# A nanobody against a BrnT family toxin

The site on this BrnT family toxin, from Pseudomonadota, poses a problem of mixed chemistry. It spans strands, loops and a helix, with hydrocarbon side chains lying among acidic and basic ones. A binder has to cover the nonpolar surface while compensating any polar groups that it takes away from water.

Target sequence: MRFVYDTKKAQSNLETKDVNFADADKFEWNKALITEDARREYSEVRKLAYGKLAGRLTVMVYTERADVIRIISWRKANKREVAMYEKVQD

Starting nanobody (VHH): QLQLVESGGGLVQAGGSLRLSCTASGSAQNMGWFRQGPGKEREFVAVINVELGNTYYVDSVKGRFTISRDNAKNTLYLQMNSLKSEDTAVYYCAASRGGELFGFDYWGKGTRVTVSS

Predicted starting complex, target first:
Amino acid sequence: MRFVYDTKKAQSNLETKDVNFADADKFEWNKALITEDARREYSEVRKLAYGKLAGRLTVMVYTERADVIRIISWRKANKREVAMYEKVQD
Amino acid sequence: QLQLVESGGGLVQAGGSLRLSCTASGSAQNMGWFRQGPGKEREFVAVINVELGNTYYVDSVKGRFTISRDNAKNTLYLQMNSLKSEDTAVYYCAASRGGELFGFDYWGKGTRVTVSS
Repeated sequence: MRFVYDTKKAQSNLETKDVNFADADKFEWNKALITEDARREYSEVRKLAYGKLAGRLTVMVYTERADVIRIISWRKANKREVAMYEKVQD
Repeated sequence: QLQLVESGGGLVQAGGSLRLSCTASGSAQNMGWFRQGPGKEREFVAVINVELGNTYYVDSVKGRFTISRDNAKNTLYLQMNSLKSEDTAVYYCAASRGGELFGFDYWGKGTRVTVSS
């Protein structure tokens, strides 16, 4: 699994959301809950992954082609998302 | 407006099986099952992502329950095997269109499942 991203978007994400795209290999993909991002019609399918980074639940917006993940944005999960994630893992 | 209609509930002995159905009047991004037991809060049971096909379950039902969907009939199923008395609940079909896995805005009226010992 390889990760690519726009460097300016990664810097902005770190500054505004305190999540570093460079930590993508530490995201717990094997336990992630994945859905399609249907908030808009995009030129390619965007996905949401709910998964832990350093013990904290996060939400990554990404696109995927073969074994390459393009990170679009990445944020910490809110309380409702954490509660639902824990019920699925419980 | 998405309408969801559940069916297939009933009385079953512990260890038995039951299949719930939910017919949807239109498309959804995620579809799932929730349940509410006597005196309890509504809890998550299972979800399927319609486009991607991936499924997720609460741990207490893993290996016993299977969520599936018939795209041609626009129908969601919950196959419940090895039923236990603690599975007694009203089971609700739910759907989301907001692109979030847990943003369920559409709910059926529920179908009752009673598991006798």

Residues are numbered sequentially along each chain, not by an antibody convention. All structures and outcomes here are computed, and none has been confirmed by experiment. Each mutant is made from the working design, meaning the best sequence so far, and is compared with it.

## F102K

The F102K mutant looks like a step backward in predicted binding. The binder's F102 rests against target L33, M84 and V88, a nonpolar cluster where strand meets helix. The lysine mutant cannot be placed reliably on the target, so its contacts are unknown, but a charged amine is probably a poor match for this cluster.

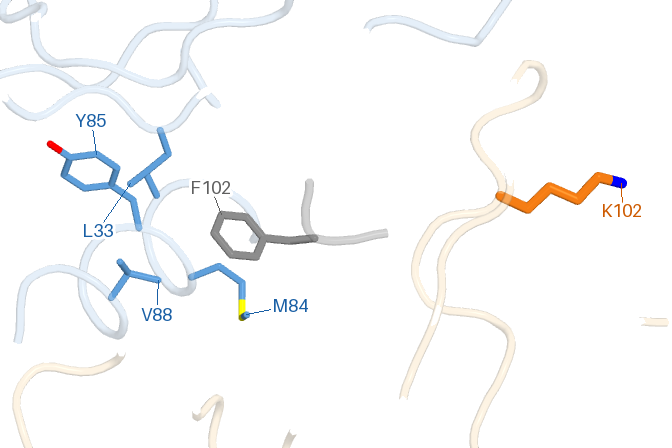
F102K, with the mutant laid onto the earlier design's pose, showing the old side chain in gray, the new one in orange and target L33, M84, Y85 and V88 in blue. Here and below, any dashes link polar atoms that lie close in one sampled model; some don't hold up in repeat predictions, and the text doesn't count them.

## N49S

The predicted affinity of the N49S mutant is far higher than that of the working design. The binder's asparagine forms a hydrogen bond with target T35. Serine preserves that bond and also packs against the threonine, which suggests that the shorter side chain lets the surfaces fit more closely. N49S is carried forward.

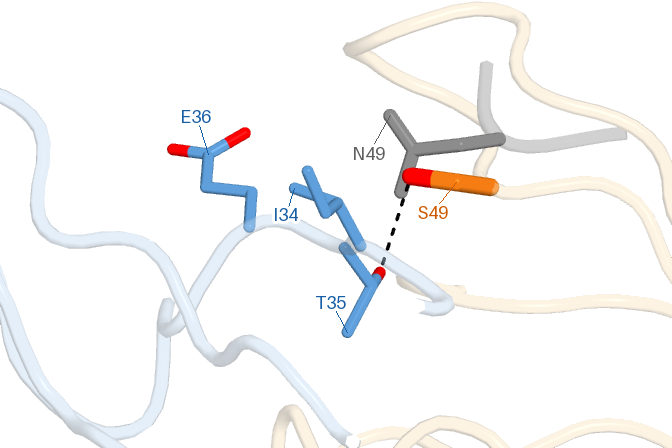
N49S beside target I34, T35 and E36.

## G99T

G99T is predicted to make the nanobody bind much worse. The binder's glycine only grazes target T35, E36, A38, R39 and L48. Threonine presses against the target loop at D37, A38 and R39, while elsewhere binder D59 loses contact with target Q89. The branched side chain may take more room than the loop allows, shifting the binder.

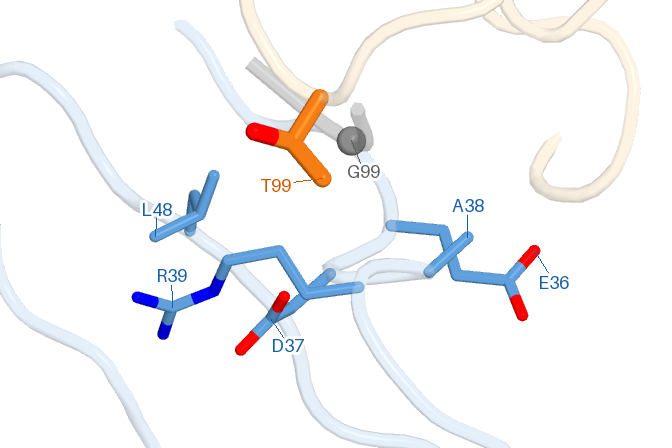
G99T with target E36, D37, A38, R39 and L48.

## Y56L

In the prediction, the Y56L mutant looks like a large step backward. The binder's Y56 has a double role: it lies against target L33 and V88, and it hydrogen-bonds to the backbone of target I34. No dependable arrangement of the complex emerges with leucine. Its side chain is nonpolar but lacks both ring and hydroxyl, so hydrophobicity alone appears insufficient.

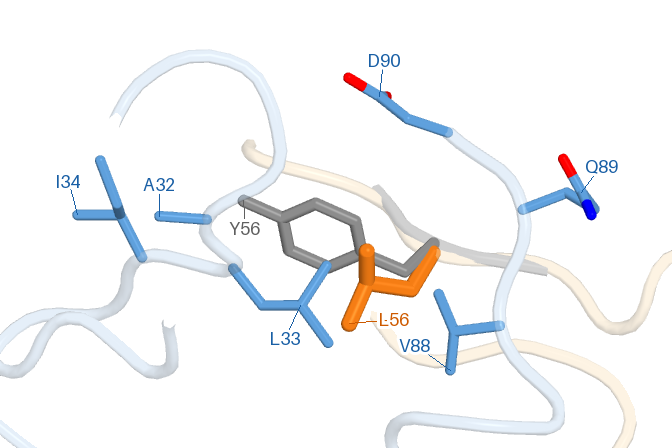
Y56L, with the mutant laid onto the earlier design's pose, near target L33, I34 and V88.

## F102V

Computed affinity is lower for the F102V mutant than for the working design. Phenylalanine here touches target L33 and M84, whereas valine keeps M84, leaves L33 and meets target R80 and E81.

The change also spreads. Backbone hydrogen bonds appear from binder G98 to target A38 and from binder G99 to target T35, but binder N30 and S49 lose their bonds to T35, and binder F34 parts from target M84. The smaller side chain seems to let the binding loop settle differently, at a net cost.

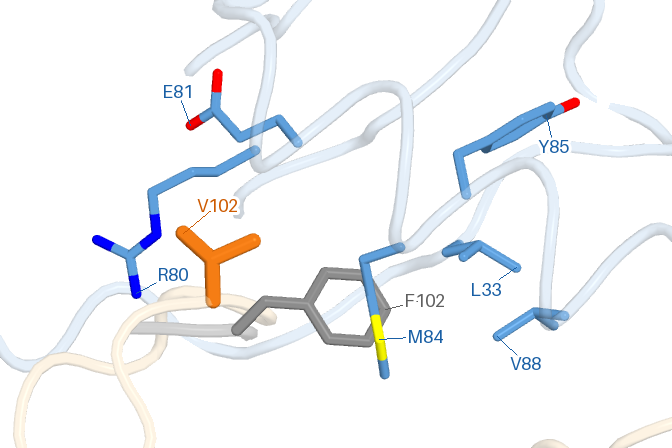
F102V among target L33, R80, E81 and M84.

## L52R

L52R is expected to make the nanobody bind far less well. The binder's leucine lies across target I34, T35, E36 and K47. Arginine retains only I34 and K47, and brings its positive charge close to that of the lysine. Binder Q29 gains contact with target E36, but the hydrogen bonds from binder S49 to target T35 and from binder N54 to the target I34 backbone disappear. Repulsion and added length may both disturb the fit along this strand.

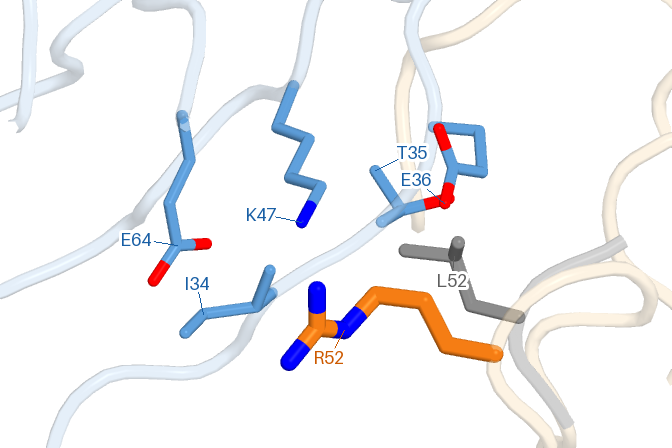
L52R with target I34, T35, E36 and K47.

## E51S

The E51S mutant looks like an improvement in modelled binding. The binder's glutamate sits against target E36, placing negative charges side by side. Serine is neutral and forms a hydrogen bond with that same residue. The likely benefit is that an attraction replaces a repulsion. E51S joins N49S in the working design.

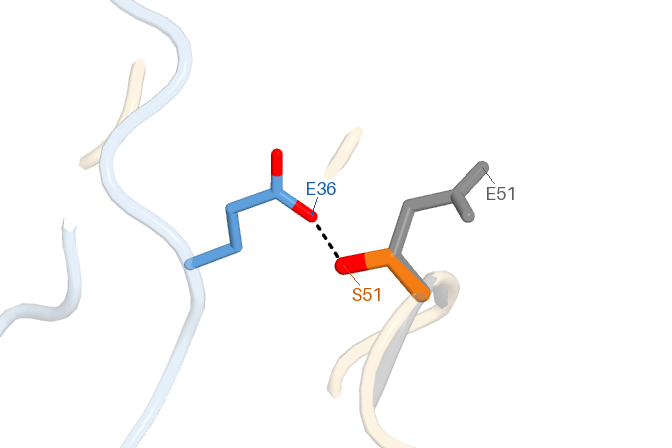
E51S next to target E36.

## L52W

Compared with the working design, the L52W mutant has a much lower predicted affinity. Leucine fits against target I34, T35, E36 and K47, while the tryptophan complex is too uncertain for contacts to be assigned. Since a neutral ring and a charged arginine both fare badly, size or shape may be the shared difficulty.

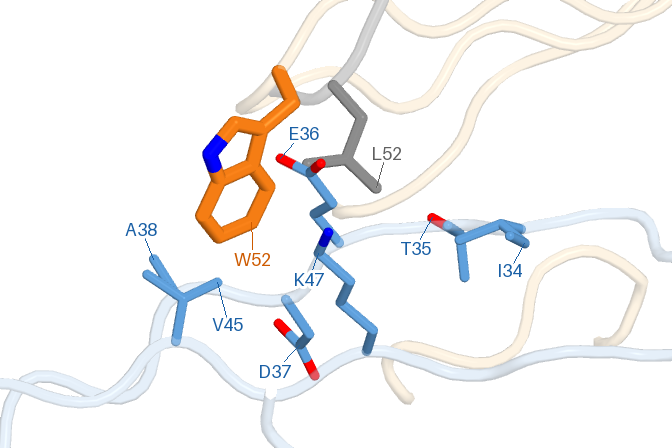
L52W near target I34, T35, E36 and K47.

## Y56I

By computation, Y56I makes the nanobody bind much more weakly. Isoleucine cannot reproduce tyrosine's side-chain hydrogen bond to the target I34 backbone, and it offers a branched shape where a flat ring meets target L33 and V88. As with leucine, the binder's placement is unresolved. The paired results suggest that rearranging an aliphatic side chain cannot supply what tyrosine provides.

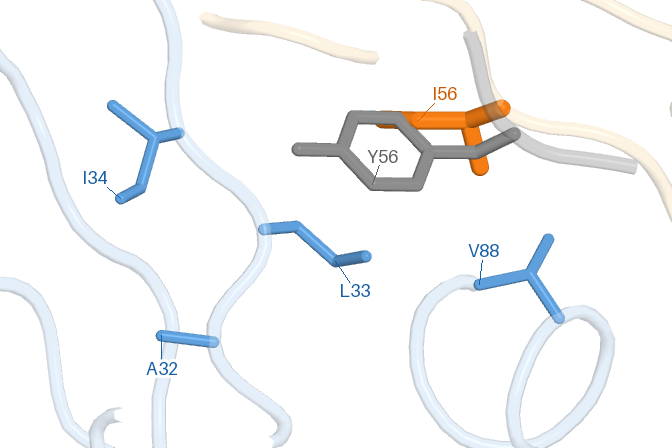
Y56I with target A32, L33, I34 and V88.

## L101F

The L101F mutant looks like a setback for predicted binding. The binder's L101 contacts target L33, T35 and Y50, and makes a backbone hydrogen bond with Y50. Phenylalanine keeps all of these, and binder D59 gains packing against target D90. The contacts do not explain the decline.

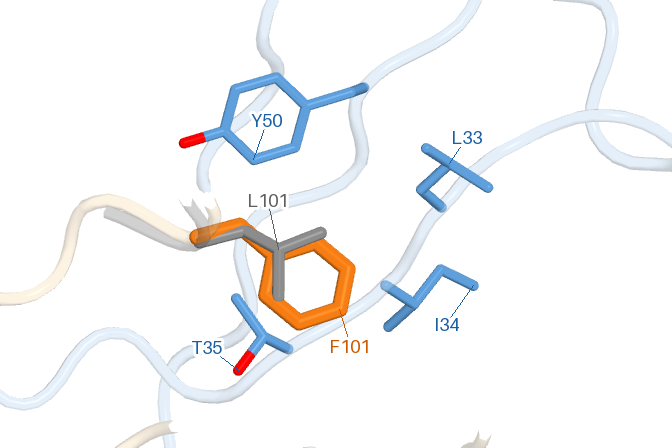
L101F beside target L33, I34, T35 and Y50.

## Q29L

The modelled affinity of the Q29L mutant falls below that of the working design. Both glutamine and leucine lean on target A38, so the contacts offer no clear cause. A polar amide may simply suit the surroundings of this charged target loop better than a hydrocarbon does.

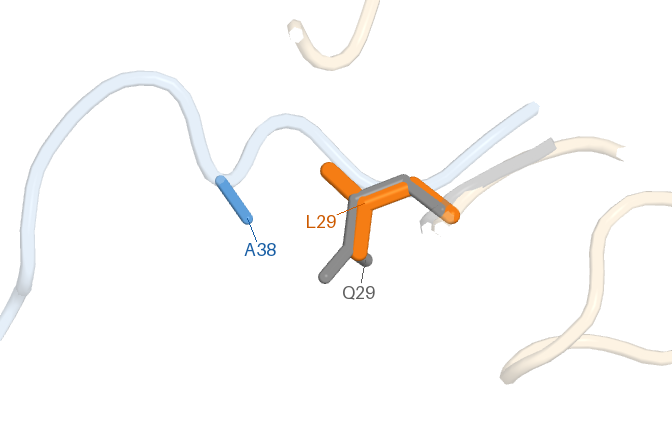
Q29L next to target A38.

## L101I

L101I is predicted to weaken the nanobody's hold on the target. Isoleucine still meets target T35 and Y50, but it gives up leucine's contact with target L33 and the backbone hydrogen bond with Y50. A new bond between the backbones of binder Y57 and target Q89 apparently does not compensate. Because these side chains are isomers, the result points to shape, with isoleucine branching closer to the main chain.

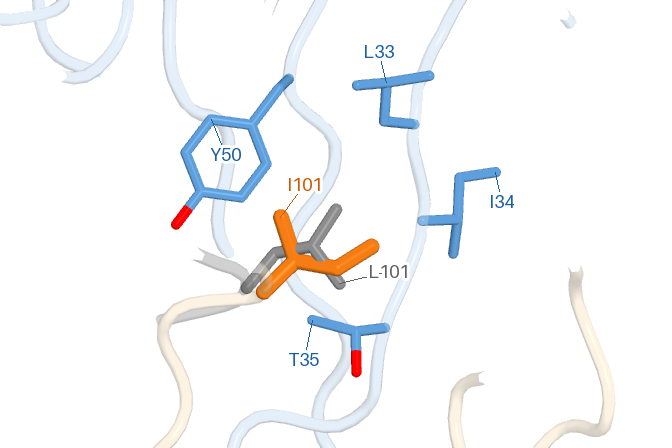
L101I with target L33, I34, T35 and Y50.

## Y56R

The Y56R mutant looks like a major loss in computed binding. Arginine can donate hydrogen bonds and has a planar tip, yet it yields no trustworthy model of the complex. A flexible, charged chain is probably a poor substitute for a rigid ring that covers target L33 and V88 while presenting a hydroxyl to the target I34 backbone.

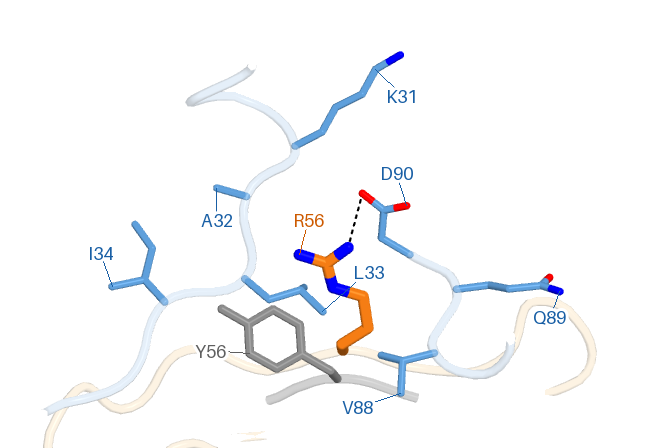
Y56R among target A32, L33, I34 and V88.

## L101V

Predicted affinity is far lower for the L101V mutant than for the working design. Valine merely brushes target Y50, without leucine's packing against target L33 and T35 or its backbone hydrogen bond. Neighboring binder F102 now contacts Y50. Valine branches as early as isoleucine and is a carbon smaller, which plausibly accounts for its larger penalty.

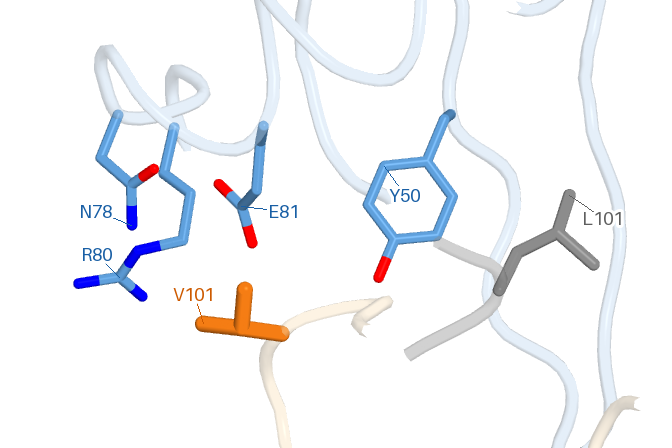
L101V, with the old binder laid onto the new pose, near target Y50, N78, R80 and E81.

## F102Y

F102Y is expected to make the nanobody bind less well. Phenylalanine covers target L33, M84 and V88, but tyrosine lies against target R80 instead. Binder G98 gains backbone hydrogen bonds with target A38 and R39, as does binder G99 with target T35. Meanwhile, binder N30 and S49 lose their bonds to T35, and the salt bridge from binder E100 to target R80 breaks. The nonpolar cluster may not accommodate the added hydroxyl, prompting a rearrangement like the one seen with valine.

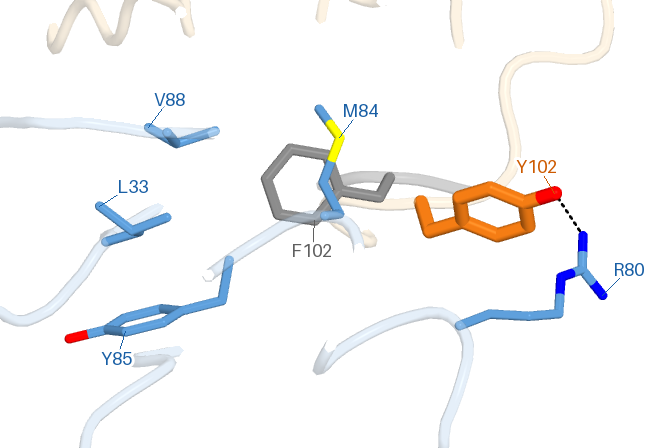
F102Y with target L33, R80, M84 and V88.

## G99A

The G99A mutant looks like a step forward in predicted binding. Glycine makes only glancing contact with target T35 through R39 and with L48, whereas alanine settles against D37 and L48. Elsewhere, binder Q29 exchanges its packing against target A38 for a hydrogen bond to that residue's backbone, and binder E100 loses its salt bridge with target R80. Taken with the threonine result, this suggests a space with room for a methyl group and little more. G99A is kept.

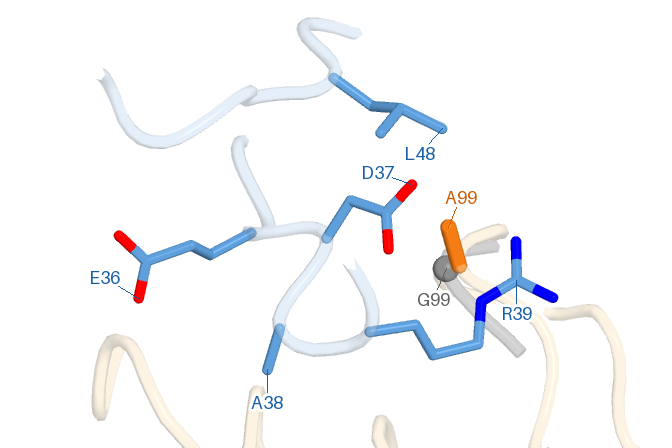
G99A beside target E36, D37, A38, R39 and L48.

## The design with N49S, E51S and G99A

The best design of the series combines N49S, E51S and G99A. It is predicted to bind far better than the starting nanobody, and its interface is modelled with confidence.

Final sequence: QLQLVESGGGLVQAGGSLRLSCTASGSAQNMGWFRQGPGKEREFVAVISVSLGNTYYVDSVKGRFTISRDNAKNTLYLQMNSLKSEDTAVYYCAASRGAELFGFDYWGKGTRVTVSS

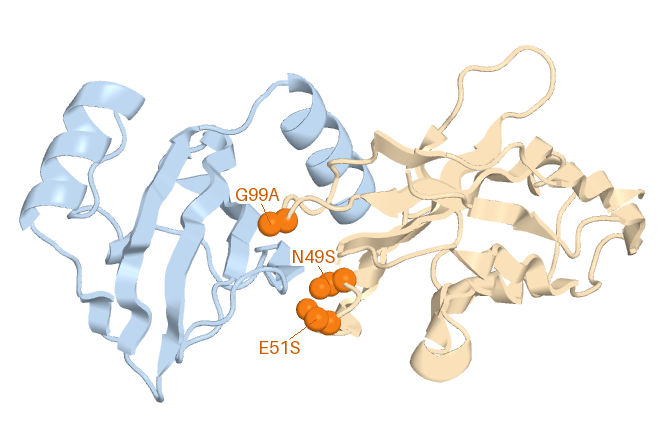
The whole final complex, with the target in pale blue, the binder in pale orange and the side chains changed by N49S, E51S and G99A as orange spheres.

## What this target asks of a binder

The predictions favor closely fitted side chains over the target's nonpolar surface. Binder Y56, L101 and F102 converge on target L33, while binder F34 and F44 help cover the target helix around M84. Position 56 does best with tyrosine, which unites a ring with a hydrogen bond, and aliphatic or basic replacements cost heavily. Position 101 prefers leucine to aromatic or β-branched residues. Position 102 prefers phenylalanine to a smaller, charged or hydroxylated side chain.

Along the target strand from I34 to E36, the predictions favor compact, neutral hydrogen-bonding groups. Serine suits binder positions 49 and 51, facing target T35 and E36. Binder N30 and N54 also bond to this strand, although neither is varied here. Leucine at binder position 52 is strongly preferred to the larger arginine and tryptophan. Beside the target loop from D37 to R39, binder position 99 favors alanine over glycine or threonine, and position 29 favors glutamine over leucine.

The predictions argue against like charges next to target E36 or K47, excess bulk at binder positions 52 and 99, and substitutions that gain contacts elsewhere at the expense of the hydrogen bonds from binder positions 30 and 49 to target T35.